# Shaping a nanobody against 4-hydroxyphenylacetate 3-monooxygenase reductase

The target is the reductase component of 4-hydroxyphenylacetate 3-monooxygenase: MQLDEQRLRFRDAMASLSPAVNVITTEAEAGAAVSPHRPSCSVTDTPPSVMVCINANSAMNPVFQGNGKLCINVLNHEQEEMARHFAGMTGMTMDDRFGLSGWQKGALGQPVLKGALASLEGEISQVQTIGSHLVYLVEIRNITLSQQGHGLIYFKRRFHPVMMEMDVVA

The starting nanobody is: QVQLVESGGGLVQPGGSLRLSCAASGFTFSKSNMIWVRQAPGKGPEWIAYISKKGKIIRDDSTKGRFTISRDNAKNTLYLQMTSLKPEDTALYYCARVDPFDDDIRYRGPGTQVTVSS

The predicted pose of the binder on its target:
Amino acid sequence: MQLDEQRLRFRDAMASLSPAVNVITTEAEAGAAVSPHRPSCSVTDTPPSVMVCINANSAMNPVFQGNGKLCINVLNHEQEEMARHFAGMTGMTMDDRFGLSGWQKGALGQPVLKGALASLEGEISQVQTIGSHLVYLVEIRNITLSQQGHGLIYFKRRFHPVMMEMDVVA
Amino acid sequence: QVQLVESGGGLVQPGGSLRLSCAASGFTFSKSNMIWVRQAPGKGPEWIAYISKKGKIIRDDSTKGRFTISRDNAKNTLYLQMTSLKPEDTALYYCARVDPFDDDIRYRGPGTQVTVSS
Repeated sequence: MQLDEQRLRFRDAMASLSPAVNVITTEAEAGAAVSPHRPSCSVTDTPPSVMVCINANSAMNPVFQGNGKLCINVLNHEQEEMARHFAGMTGMTMDDRFGLSGWQKGALGQPVLKGALASLEGEISQVQTIGSHLVYLVEIRNITLSQQGHGLIYFKRRFHPVMMEMDVVA
Repeated sequence: QVQLVESGGGLVQPGGSLRLSCAASGFTFSKSNMIWVRQAPGKGPEWIAYISKKGKIIRDDSTKGRFTISRDNAKNTLYLQMTSLKPEDTALYYCARVDPFDDDIRYRGPGTQVTVSS
């Protein structure tokens, strides 16, 4: 199998995953950044740690690295339009999104999205270069959970709500 | 209406120095985070040095401290002081405004060519 064919098949395989949608934020002395959805994974809970992958060519990398802190915001089903705005899928300017009253200051001072299913603030402990991407290891210091809202996933290049069954024997 | 115009590039011998300038207009420079990026032929863009609106500087390790970013908010100008230049530094150098919501370097200048050759 040629390497280019393997890369295409890999991308097709990854498109079959249905990850929960996130938005990753940072704000401190190096400035502010709001990254659209990034591949992420729980690593361990001893201590609580998450991996986040960002393209090495992203202009946001020096902001994340300079701040050394970030928040992973897990979106709910009602936040699809916001996810589209951060991904650049609408016509709305990005400055308008920071001007919205939908953000609050987290315990580590990071922008935390109001109404997210979960918000994970942490400190970047390691950054590794793997191929085209930087892998950030983030030690989580503060967690906010919401008891309200359904899920939001990204599957086959589209956003999909994941609704709890309301007719389940409650 | 955002405009960025780089200057100061040229042909220089290995070991030489250059100072690049980036004149900014059409936005509030003093409230903007700025970055220098280079692109060599056949390669992807590579960020070199970043300076926040508050003056925080982040350098890419690949230049090993040979390049220094600075800004003059009174003149709306960004600078890159390059020293100990090597042939591998040959590239198109451009400045850009870093947008907190945009991965892409959308607000950039046309760049200035730096060629390091014996």

The nanobody's CDR2 lies against target loop residues E29 and A30 and a helix bearing P62, V63 and G66. Its CDR3 reaches the target's V34, R38, M60, F86 and M94, among others. Numbering runs sequentially along each chain, not by an antibody scheme. Every structure, gain, loss and neutral effect here is computed rather than measured.

## 1. K56D

Binder K56 rests against target E29 and A30. What does K56D do?

The variant is predicted to bind far worse, with no reliable placement on the target. Aspartate probably repels the similarly charged E29.

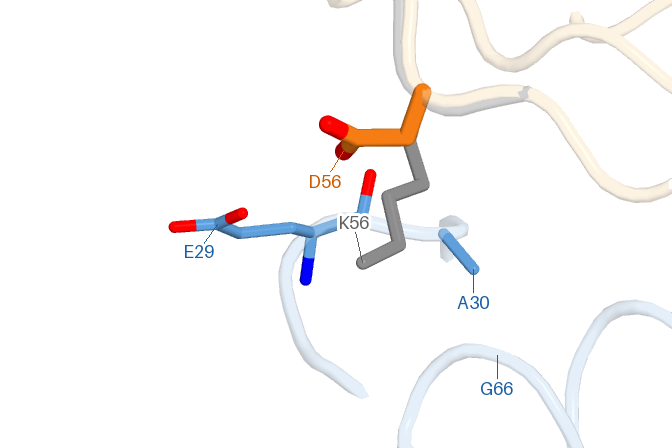
K56D overlaid on the earlier pose, with the old side chain gray, the new one orange, and target E29, A30 and G66 blue. The close-ups each come from a single predicted structure, whose polar contacts are dashed; the text counts only contacts that most of the models share.

## 2. I105Y

Binder I105 only grazes target A59. How does I105Y fare?

Predicted binding is far better, and this becomes the best design so far. Y105 lies against A59 and hydrogen-bonds to the target's N57 backbone, while binder K56 gains contact with G66. Tyrosine's reach and polar tip likely suit this loop.

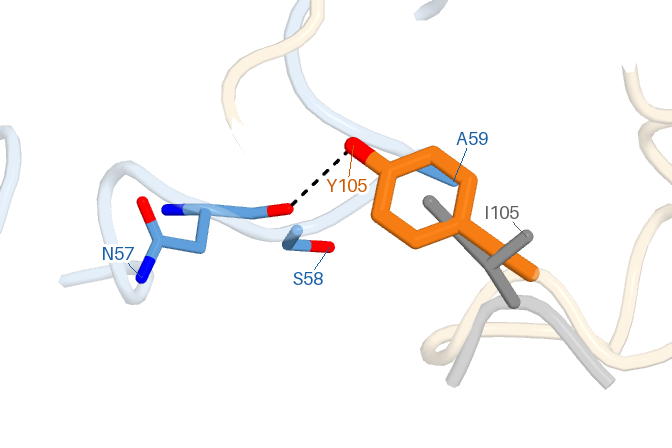
I105Y beside target N57, S58 and A59.

## 3. Y50A

Binder Y50 hydrogen-bonds to the target's A30 backbone and presses against A30, P62 and V63. What follows from Y50A?

A far weaker binder is expected, and its position is uncertain. Alanine presumably cannot span loop and helix.

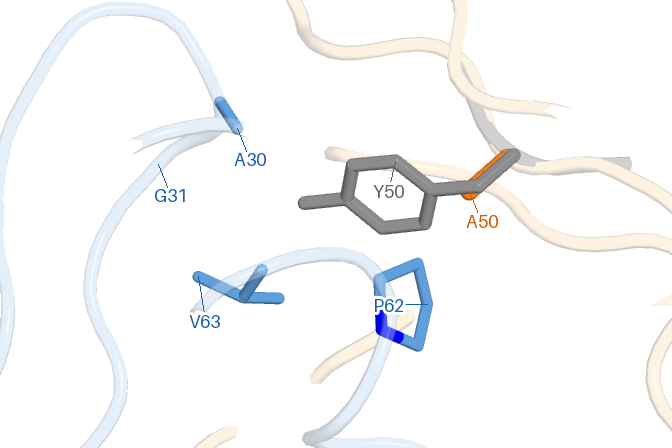
Y50A on the earlier pose, near target A30, P62 and V63.

## 4. P100F+D103W

Binder P100 touches target A32 and F98 and shares a backbone hydrogen bond with V34. Binder D103 forms a salt bridge with R38, hydrogen-bonds to S58 and touches M60. What about P100F+D103W?

The pair is predicted to bind far worse. F100 touches more of the target but loses the backbone bond, and W103 keeps only M60. Added bulk apparently cannot repay the lost polar bonds, though either replacement could be responsible.

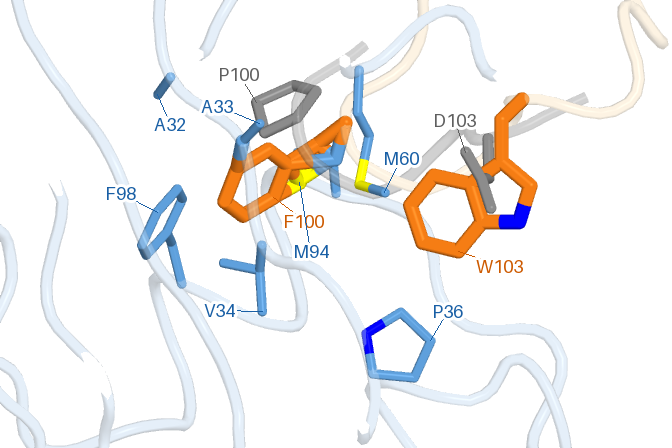
P100F+D103W among target A32, V34, M60, M94 and F98.

## 5. Y105V

Binder Y105 engages the target's N57 backbone and A59. Where does Y105V lead?

It is expected to give a weaker binder. Valine merely brushes A59, probably being too short to follow the loop. Binder D103 gains a backbone hydrogen bond with A59 but leaves M60.

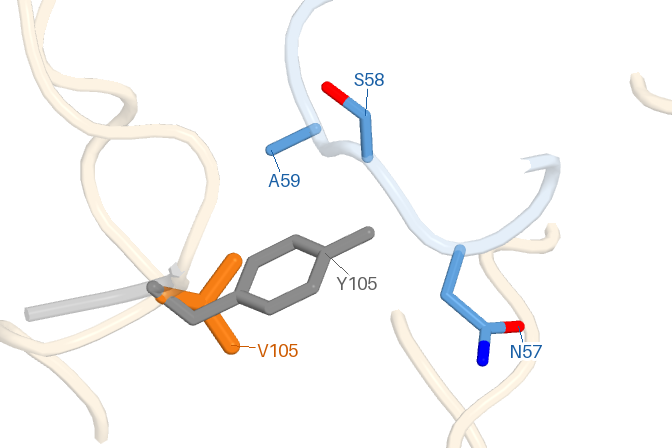
Y105V beside target N57, S58 and A59.

## 6. Y50S+S52Y

Binder Y50 spans target A30, P62 and V63, while binder S52 touches A30 and hydrogen-bonds to E29's backbone. What if Y50S+S52Y swaps them?

Modelled binding is far worse, and no dependable complex emerges. A tyrosine at 52 seemingly cannot stand in for one at 50, though losing S52 may also matter.

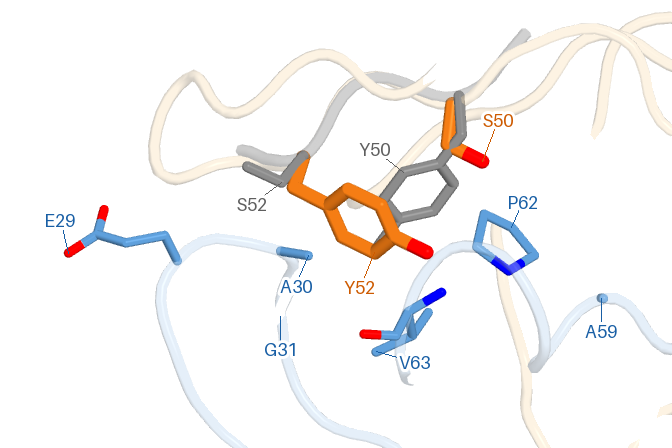
Y50S+S52Y on the earlier pose, near target E29, A30, P62 and V63.

## 7. K56V+F101Y

Binder K56 meets target E29, A30 and G66, and binder F101 sits among V34, F86, M94, R97 and F98. What comes of K56V+F101Y?

This is predicted to bind better and becomes the best design so far. V56 loses G66 and Y101 loses F98, while their other contacts persist. That does not explain the gain, and neither replacement can be credited alone.

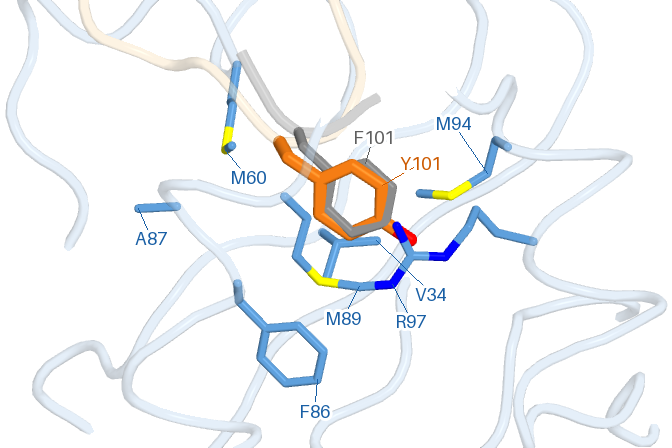
F101Y among target V34, F86, M94 and R97.

## 8. I58V

Binder I58 lies on target P62 and G66. Does I58V make a difference?

Predicted binding is about the same, so I58 stays. Valine keeps only P62, and binder Y105 stops packing against N57, suggesting that the lost contacts contribute little.

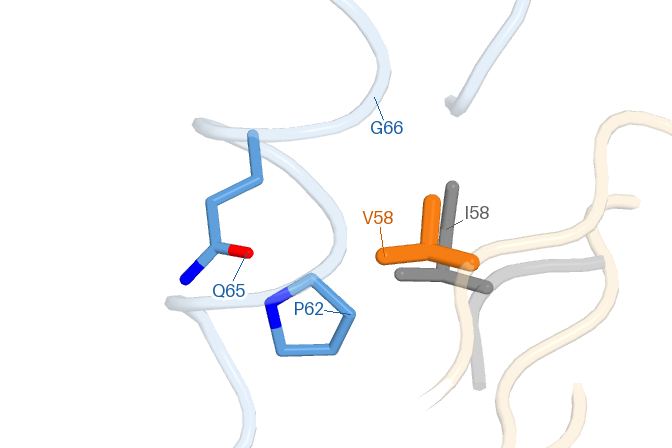
I58V beside target P62, Q65 and G66.

## 9. Y101F+Y105A

Binder Y101 touches target V34, F86, M94 and R97, and binder Y105 now hydrogen-bonds to the N57 and A59 backbones. How does Y101F+Y105A compare?

It is expected to be a far weaker binder. F101 keeps those neighbours and adds F98, but A105 scarcely reaches A59. Given trial 5, position 105 is the likelier cause, although it is not isolated here.

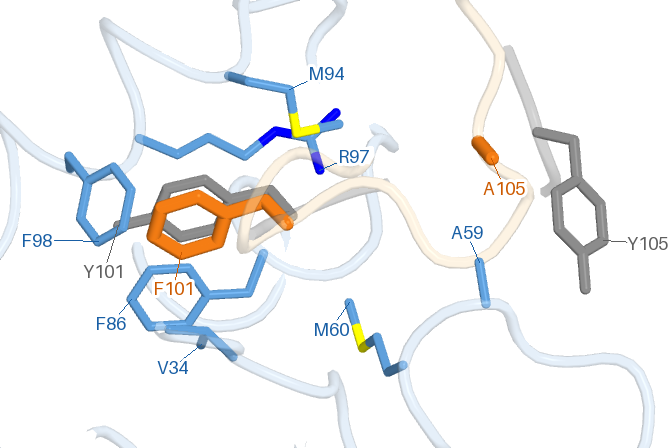
Y101F+Y105A with target V34, A59, F86, M94 and R97.

## 10. Y50G

Binder Y50 still links target A30 with P62 and V63. What happens with Y50G?

The design is predicted to bind far worse and finds no convincing pose. As with alanine, the missing ring and hydroxyl are the probable reason.

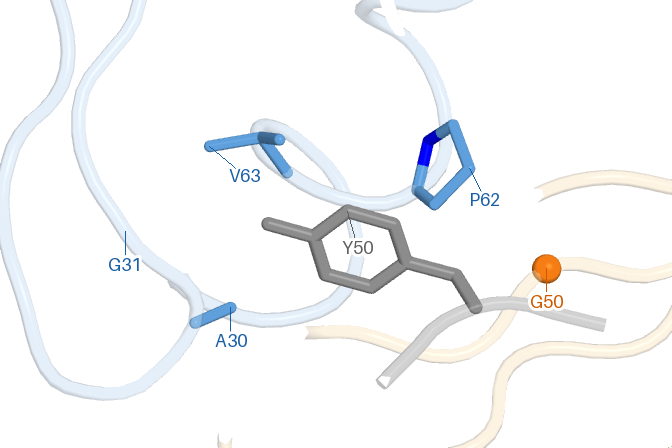
Y50G near target A30, P62 and V63.

## 11. N33I

Binder N33, in CDR1, makes only glancing contact with target G31. What does N33I bring?

A far weaker binder is predicted, without a clear binding position. So faint a contact does not explain this; perhaps a branched, nonpolar side chain disturbs the binder's own loops.

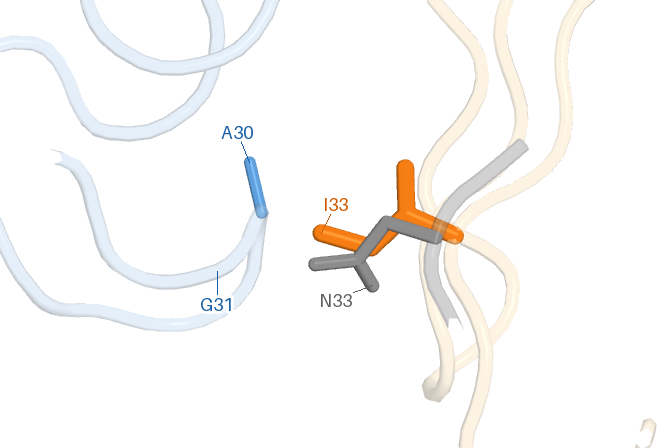
N33I beside target A30 and G31.

## 12. N33V+I58L

Binder N33 skims target G31, and binder I58 meets P62 and G66. How about N33V+I58L?

Computed binding is far worse, and the arrangement is unresolved. Valine is branched like isoleucine, so position 33 is suspect, but I58L may contribute.

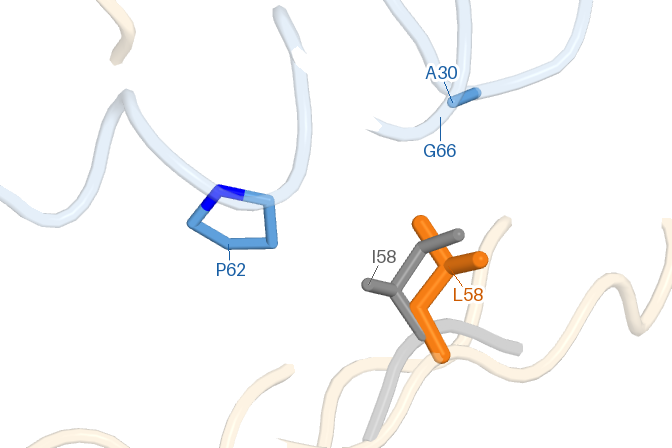
I58L on the earlier pose, near target A30, P62 and G66.

## 13. R106S

Binder R106 has no consistent partner on the target. What is the effect of R106S?

Expected binding is essentially unchanged, and R106 is kept. Serine also lacks a steady partner, which probably explains the tolerance. Elsewhere, binder Y101 gains a hydrogen bond to the target's M94 backbone, and binder D103 loses M60.

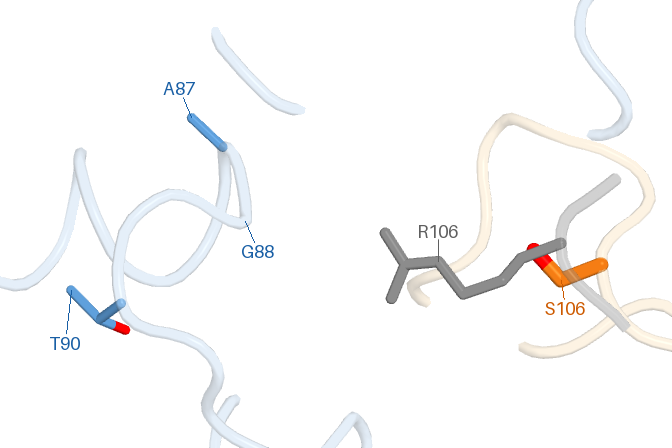
R106S with target A87, G88 and T90.

## 14. V56K+Y105H

Binder V56 touches target E29 and A30, while binder Y105 holds N57 and A59. Where does V56K+Y105H leave the design?

It is predicted to bind far worse. K56 adds a salt bridge with E29, and H105 keeps N57 but loses A59. Binder S52 also loses E29 and A30, and binder D103 its salt bridge with R38. These losses plausibly outweigh the new bridge, though the replacements' effects cannot be separated.

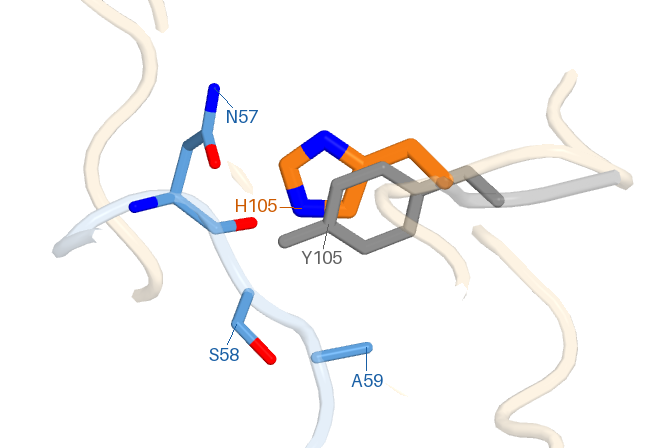
Y105H beside target N57, S58 and A59.

## 15. Y50W

Binder Y50 bonds to the target's A30 backbone and rests on P62 and V63. What does the larger ring of Y50W do?

A far weaker binder is expected, with no trustworthy pose. Aromatic character alone seems insufficient: tryptophan is bulkier and lacks tyrosine's hydroxyl.

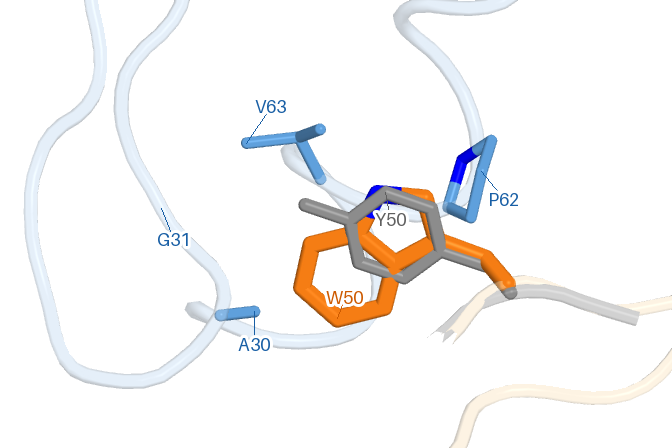
Y50W on the earlier pose, near target A30, P62 and V63.

## What this target wants

The best design overall comes from trial 7, carries K56V+F101Y+I105Y, and is predicted to bind far better than the start, with a confidently modelled interface.

Its sequence is: QVQLVESGGGLVQPGGSLRLSCAASGFTFSKSNMIWVRQAPGKGPEWIAYISKKGVIIRDDSTKGRFTISRDNAKNTLYLQMTSLKPEDTALYYCARVDPYDDDYRYRGPGTQVTVSS

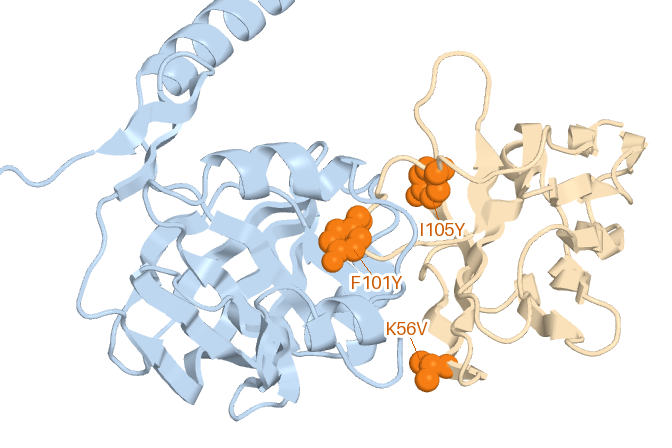
The final complex, with the target pale blue, the binder pale orange, and side chains that differ from the start as orange spheres.

The predictions favor tyrosines at binder positions 50 and 105, each combining packing with hydrogen bonding to target backbone, the first at A30 and the second at N57 and A59. They also favor keeping binder P100 and D103, which supply the backbone bond to V34 and a negative charge for R38. A small nonpolar V56 beside target E29 and A30 and an aromatic Y101 against V34, F86 and M94 are favored as a pair.

Valine at binder position 58 and serine at 106 appear tolerated. The predictions argue against aspartate at 56, branched nonpolar residues at 33, bulky aromatics at 100 and 103 together, and every tested substitute for Y50 or Y105.